How can a small protein hold on to a surface where greasy side chains lie among charged ones? It has to cover the nonpolar atoms without stripping water from charges that then find no partner. That is the problem posed by the Na+-translocating membrane potential-generating system MpsC domain-containing protein from Clostridiaceae, whose site mixes leucines, valines and aromatic rings with several acidic residues.

The target sequence is: MLSKERSKILKIVDEVYKYFIEHTHTCHITSTIDFNEAETNIKFKVRLKDKKEMQDVIEHLDKLFSVQRYREVEELYWNLTGDCYTSDETNLVGMMVDDFKIEAEDEVLRLYLVRRR

The starting design, a 94-residue minibinder, is: SLPARVLDAYLEEARRYRDAGDRKKTMEVLAAAMQNPLVVQRFTEFWNEHNRRSRIILIEFIKLQLKRSREYGVPESQLVGLIRYIGELEEALQ

A model of the two together, with the target as the first chain:
């Protein structure tokens, strides 16, 4: 049985996978999740086809995650969206994490997300 | 603070209906929340404390609330305050 917190982590991971599937030509996406008592660290590794796509994705991810997490707004999110996917809901995922980092090397983009309890 | 406690009460009630699978009641509770001046005050406090990008995201959350309310059958008469608030936020974003 998943805890409520772990269910929220899986939803965040799902939204990020949907983002990469919808907005890139990648054929390779992996992720890791490290559950710690104080925080959860999520890493994505994505292969992108060329430098143009890399730059577009970097800019877009920066826009998605350069927002401040706010718990009352997050609670509103969970009440509104729990069951349905749309591209508009993907734009909202940044409010669910506390920090992010983007690294790019060659064809590989890495996205690191931190969610604190 | 009173505005925060009032918002929390609405969110808790909405969550109980959501957990019970009653999506229409969930949206009706949230629409009623947006009619309450103390709830609006709490979201305005959020607005004042946060940057432009967070403000854009708040508008998107409130627009999603409107969209879901219509999808689940909340009468338009209950949504007038929500529609007005969206307009006020969009004007304030300018």
């Amino acid at each position: 049985m998943l805890s409520k917190e772990r269910s929220k982590i899986l939803k965040i991971v799902d939204e990020v996978y949907k983002y990469f599937i919808e907005h890139t030509h990648t054929c390779h996406i992996t992720s890791t999740i490290d559950f710690n008592e104080a925080e959860t660290n999520i890493k994505f590794k994505v292969r992108l086809k060329d430098k143009k796509e890399m730059q577009d994705v970097i800019e877009h991810l920066d826009k998605l995650f350069s927002v401040q997490r706010y718990r009352e707004v997050e609670e509103l999110y969970w009440n509104l969206t729990g069951d349905c996917y749309t591209s508009d809901e993907t734009n909202l995922v940044g409010m669910m994490v506390d920090d992010f980092k983007i690294e790019a090397e060659d064809e590989v983009l890495r996205l690191y997300l931190v969610r604190r309890r | 603070s009173l505005p925060a406690r009032v918002l929390d009460a609405y969110l808790e009630e909405a969550r109980r209906y959501r957990d019970a699978g009653d999506r229409k009641k969930t949206m009706e509770v949230l629409a009623a929340a947006m009619q309450n001046p103390l709830v609006v005050q709490r979201f305005t406090e959020f607005w004042n404390e946060h940057n432009r990008r967070s403000r854009i995201i708040l508008i998107e959350f409130i627009k999603l609330q409107l969209k879901r309310s219509r999808e689940y059958g909340v009468p338009e008469s209950q949504l007038v305050g929500l529609i007005r608030y969206i307009g006020e936020l969009e004007e304030a974003l300018q």

Every structure and binding outcome here is computed, and nothing has been measured. Each mutant is compared with the template, the best design so far, and its replacements carry forward only if it becomes the new template. Replacements are always in the binder, and target residues are marked as such.

Which direction does binding move with L30M, E49D and Q65A?

Prediction: Nowhere; it stays about flat. In helix 2, M30 keeps leucine's contact with target L76 and adds target L80, which A65 in helix 4 still reaches despite its small size. Position 49 in helix 3 only grazes the target with either acid.

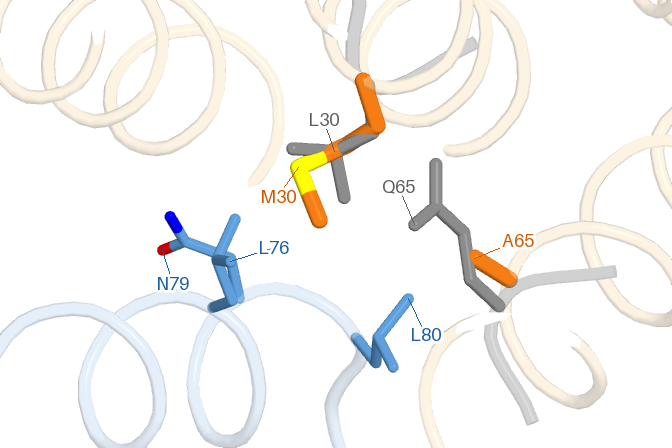
L30M and Q65A beside target L76, N79 and L80, with old side chains gray, new ones orange and target residues blue. These views use one predicted model apiece and draw its polar contacts as dashes; only those that persist from model to model count as bonds in the text.

Would R53W be a step backward for this binder?

Prediction: No, more like standing still. In helix 4, tryptophan gives up arginine's hydrogen bond to the backbone of target K63 and its contact with target S66, but still rests against target K63 and V67. That hydrogen bond appears dispensable.

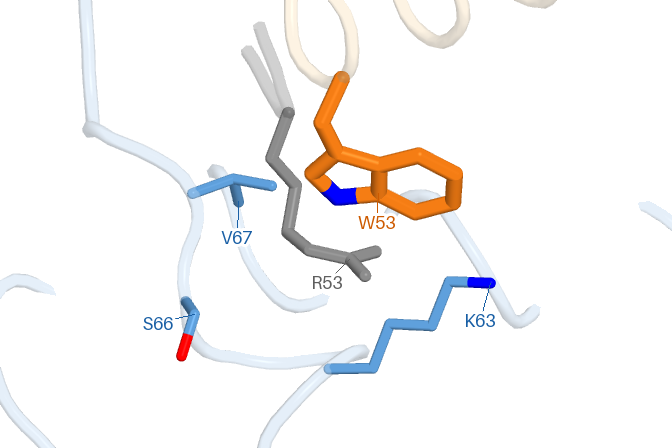
R53W beside target K63, S66 and V67.

Does I57N improve recognition of the target?

Prediction: No; recognition is essentially unaffected. Isoleucine and asparagine both meet target M95 from helix 4, suggesting that this spot tolerates a polar side chain of similar size.

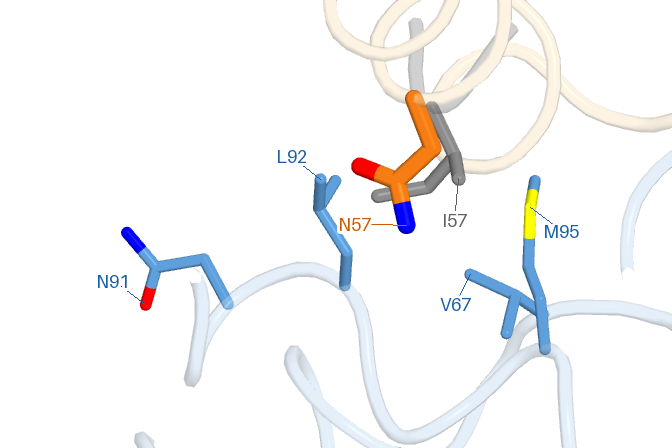
I57N with target V67, N91, L92 and M95.

Do L30K, R42M and L64V make the binder stick better?

Prediction: No, they make binding worse. In the template, L30 touches target L76, R42 in helix 3 forms a salt bridge with target E72, and L64 in helix 4 meets target L80 and E89. The mutant cannot be placed reliably, so its contacts are unknown. A charge beside leucine, a lost salt bridge or a shortened side chain could each be responsible.

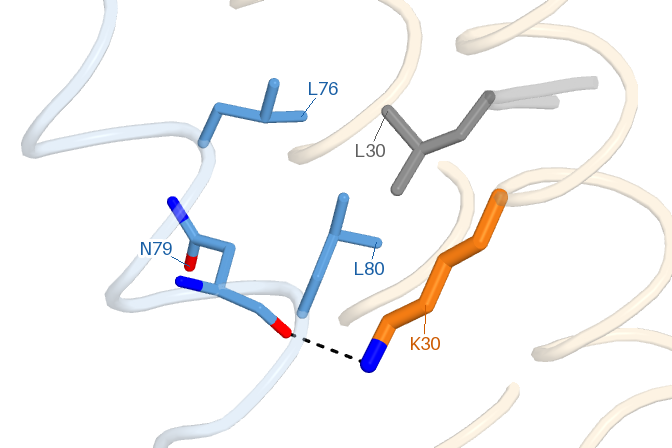
L30K with target L76, N79 and L80.

Are A4V, L11M and R15K likely to strengthen binding?

Prediction: No, they are probably neutral. All three lie in helix 1. V4 remains peripheral, and M11 preserves the contact with target E75. K15 loses arginine's salt bridge to that glutamate and sits near the positive target K4, while binder D8 is no longer close to the negative target E72. These electrostatic changes may partly offset each other.

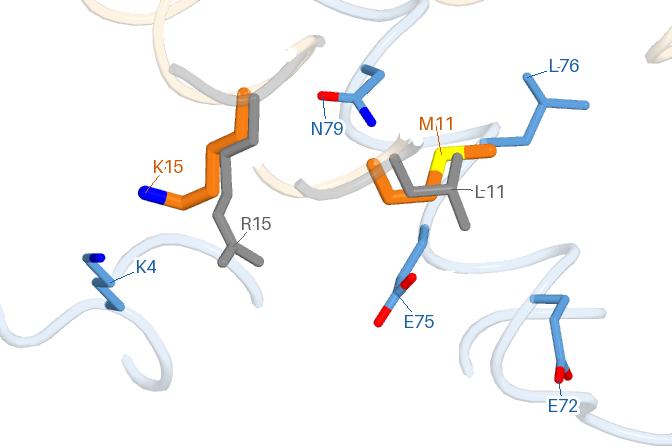
L11M and R15K among target K4, E72, E75, L76 and N79.

Could L11V, R23K and I57V cost the binder some of its grip?

Prediction: No, the grip stays much as before. Position 11 trades target E75 for target L76, and V57 adds target V67 while keeping target M95. In helix 2, K23 loses arginine's salt bridge with target D83. New hydrogen bonds from binder N51 and R53 to target Q68 and S66, respectively, may compensate.

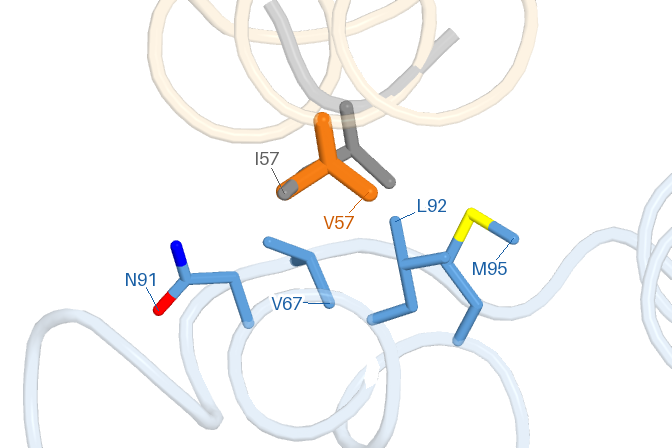
I57V beside target V67, N91, L92 and M95.

Which way does binding move with R15H, R53D and S54L?

Prediction: It stays roughly level. H15 touches target K4 in place of the salt bridge to target E75, D53 has no steady partner, and L54 in helix 4 only brushes target Q68. Neither arginine seems essential in this template.

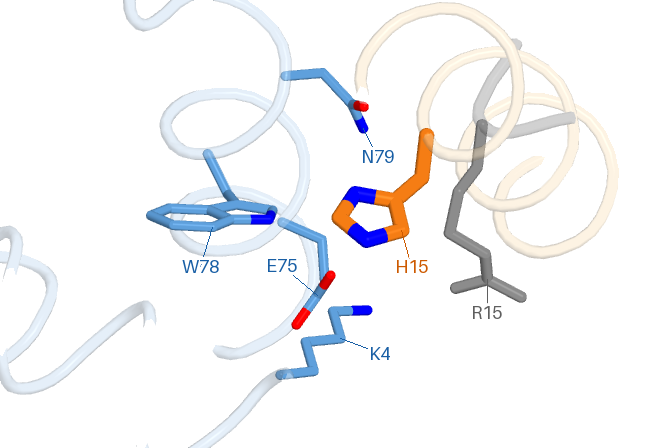
R15H with target K4, E75, W78 and N79.

Would A4R, L7A and D8F set the binder back?

Prediction: No, it holds its ground. In helix 1, R4 gains a salt bridge with target E72, and F8 replaces a like charge near that glutamate with a ring against target R71 and E72. A7, however, largely loses leucine's contact with target E72. Better charge matching brings no net gain in this combination.

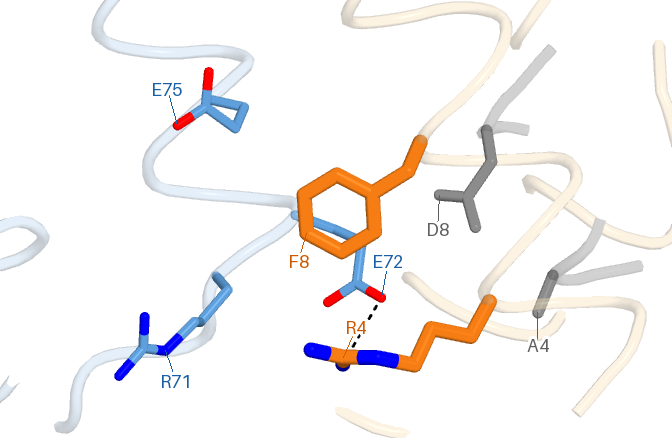
D8F and A4R beside target R71, E72 and E75.

Does R68L confer improved recognition of the target?

Prediction: No, recognition worsens. From helix 4, R68 forms a salt bridge with target E89 and a hydrogen bond to the backbone of target L80. Leucine can make neither, which plausibly explains the decline, although the mutant's position on the target is too uncertain to assign contacts.

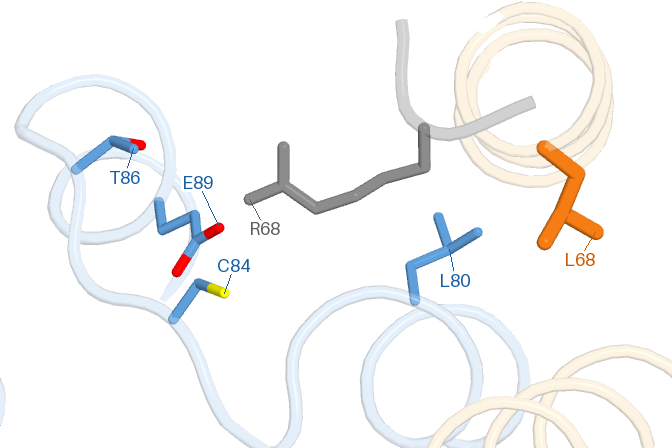
R68L laid onto the template's pose, with target L80, C84, T86 and E89.

Does M27T help the binder stick to the target?

Prediction: No, binding stays roughly where it was. The shorter threonine in helix 2 scarcely reaches target L80, which methionine lies against. Binder L30 and R68 now touch that leucine, so neighbours may be making up the loss.

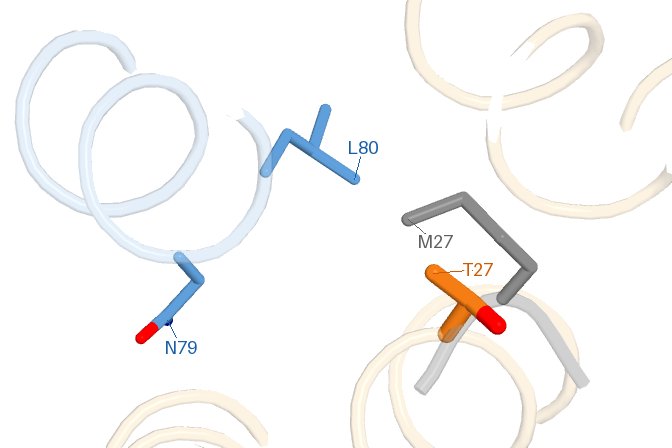
M27T beside target N79 and L80.

Is F61V likely to strengthen binding?

Prediction: Yes, and by a large margin. F61 in helix 4 faces a hydrophobic cluster of target V73, Y77, L92 and M95. Valine keeps those partners and adds target L76, while binder I57 gains target L92 and binder L64 gains target Y77. The ring may be too bulky here, with the smaller side chain letting the helix settle closer. This mutant becomes the template.

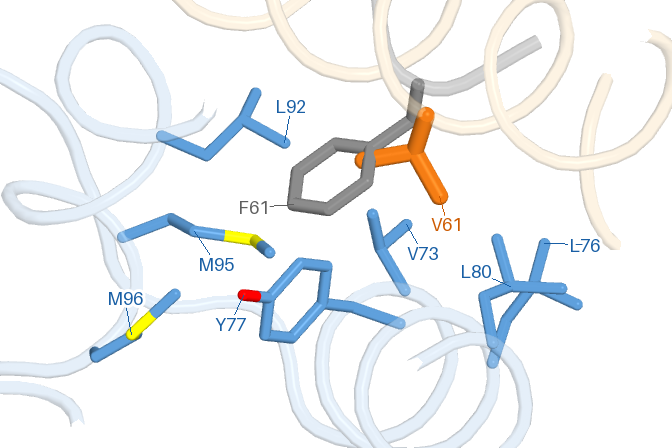
F61V among target V73, L76, Y77, L80, L92, M95 and M96.

Could F46I loosen the binder's grip?

Prediction: No, the grip is about the same. In helix 3, isoleucine keeps the contact with target Y70 and adds target E72. Binder E49 gains hydrogen bonds with target Q68 and Y70, but binder D19 loses a salt bridge with target K4, and V61 loses target V73. The exchange appears even.

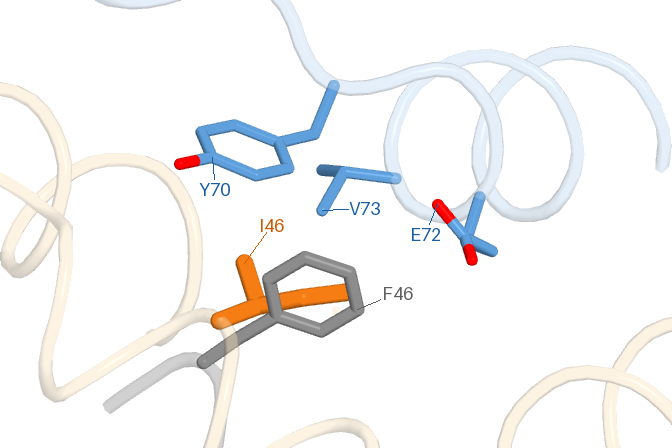
F46I beside target Y70, E72 and V73.

Which direction does binding move with R15G, F46I and Y72N?

Prediction: Upward. In this template R15 has a backbone hydrogen bond with target N79 but lies near the like charge of target K4, and no longer pairs with target E75. Glycine only grazes target N79, and binder L11 picks up a backbone hydrogen bond there. I46 again touches target Y70 and E72, while position 72 in helix 4 has no steady contact before or after.

Since F46I alone is neutral, relief of repulsion at position 15 is a plausible contributor, but no mutant isolates it. All three replacements enter the template.

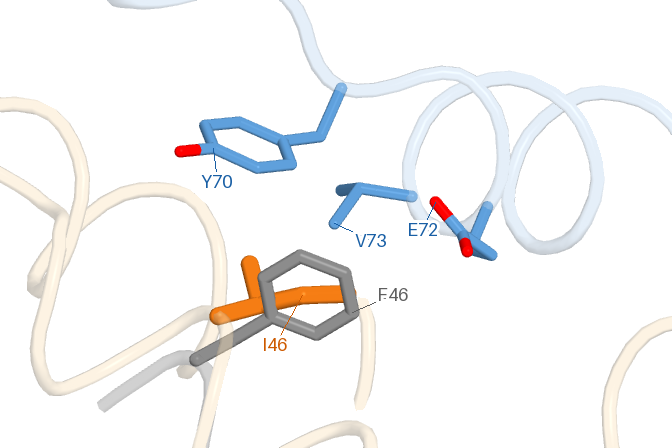
F46I, one of this mutant's replacements, with target Y70, E72 and V73.

Would Q65N be a step backward?

Prediction: Yes, binding worsens. Both amides contact target L80, and binder L30 now reaches it too. The contacts do not explain the loss, particularly as an earlier mutant containing Q65A holds level.

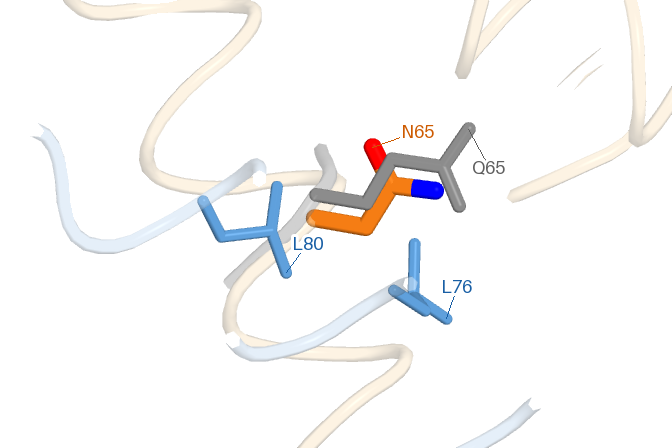
Q65N beside target L76 and L80.

Do G15L, I62Y and R68M improve recognition?

Prediction: No, recognition declines. L15 gains contacts with target K4 and N79, and Y62 in helix 4 meets target L76 more fully than isoleucine does. M68 touches target L80 but forfeits the salt bridge with target E89. Given the R68L result, that loss is a reasonable suspect, though the other replacements may contribute.

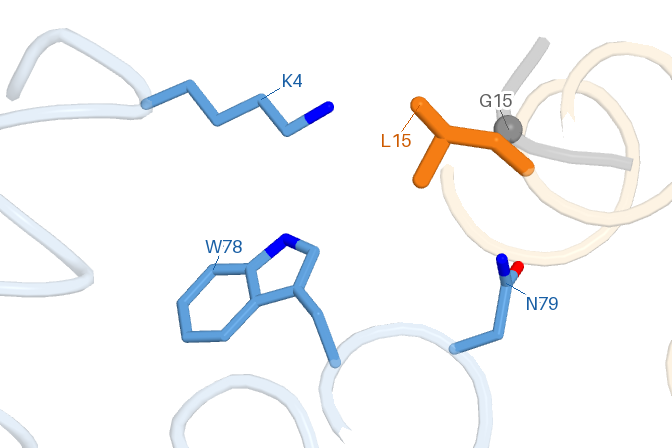
G15L with target K4, W78 and N79.

Does V61F make the binder stick better?

Prediction: No, it makes binding far worse. The restored ring reaches target V73 and L92 but loses target L76. Binder L64 parts from target Y77, and binder R18 and S54 lose their respective hydrogen bonds to target T81 and Q68. This reversal supports the inference that bulk at position 61 disturbs the wider fit.

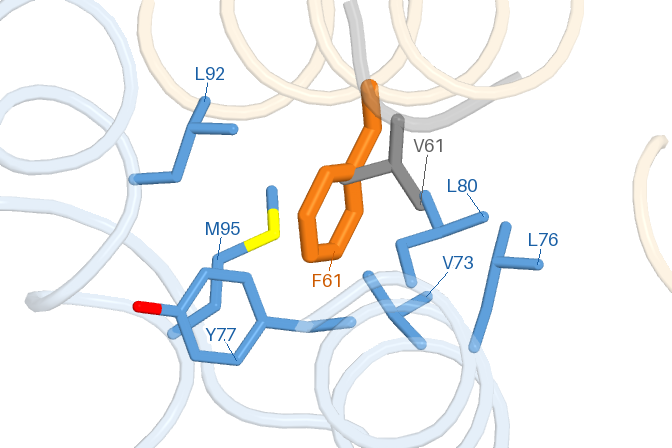
V61F among target V73, L76, Y77, L80, L92 and M95.

Are L11W, R18A and I46G likely to strengthen binding?

Prediction: No, they probably weaken it. W11 hydrogen-bonds to the backbone of target E72 but loses the bond with target N79. In helix 1, A18 gives up arginine's hydrogen bonds to target T81 and the backbone of target W78, along with most of its packing. G46 has no side chain to lay against target Y70 and E72. Any of these losses could matter.

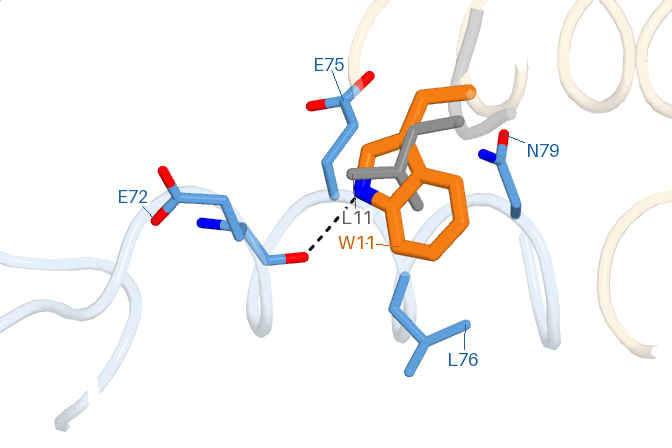
L11W beside target E72, E75, L76 and N79.

Could H50M cost the binder some of its grip?

Prediction: No, the grip tightens. In the loop between helices 3 and 4, histidine touches target Q68 and Y70, whereas methionine keeps only the tyrosine. Binder E49 loses its hydrogen bonds to both, while binder R23 gains a salt bridge with target D83 and binder T26 meets target N79. A flexible nonpolar chain may suit the tyrosine ring better, though the distant gains could also contribute. This mutant becomes the template.

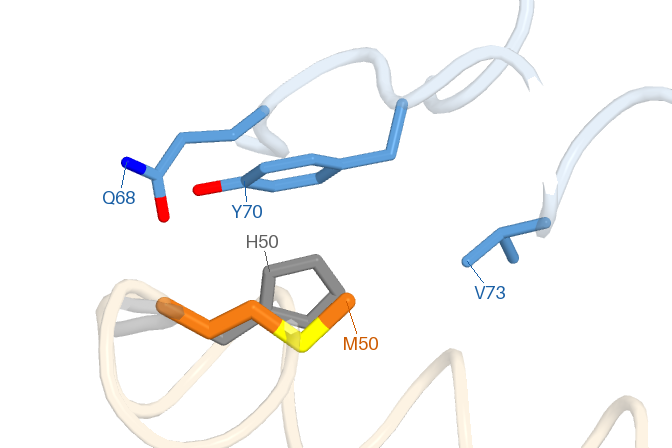
H50M beside target Q68, Y70 and V73.

The best design overall carries R15G, F46I, H50M, F61V and Y72N. It is predicted to bind far better than the start, and its interface is modelled with confidence.

Its sequence is: SLPARVLDAYLEEAGRYRDAGDRKKTMEVLAAAMQNPLVVQRFTEIWNEMNRRSRIILIEVIKLQLKRSRENGVPESQLVGLIRYIGELEEALQ

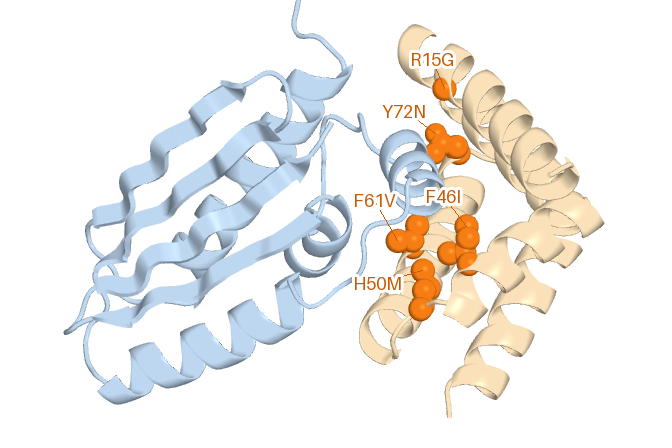
The final complex, with the target pale blue, the binder pale orange and the side chains that differ from the start as orange spheres.

What does this target want from a binder? Above all, the predictions favor a compact hydrophobic side chain at binder position 61, where valine meets target L76, Y77 and M95. Binder I57, L58 and L64 extend that nonpolar face along helix 4, and M27 and L30 join it from helix 2. Beside target Y70, methionine is favored over histidine at position 50, while position 46 accepts either isoleucine or phenylalanine.

Around this core, the predictions favor keeping binder R68 paired with target E89 and binder Q65 against target L80. Binder R18, bonded to target W78 and T81, and binder R42, paired with target E72, also look worth keeping, as does G15 in place of a positive charge near target K4, although that evidence comes only from combined replacements. Positions 27, 53 and 57 are more forgiving in the starting design.

The choices predicted to harm binding are phenylalanine at 61, a nonpolar substitute for arginine at 68, asparagine at 65, and the combinations that alter positions 30, 42 and 64 or 11, 18 and 46, giving up polar anchors and packing side chains together.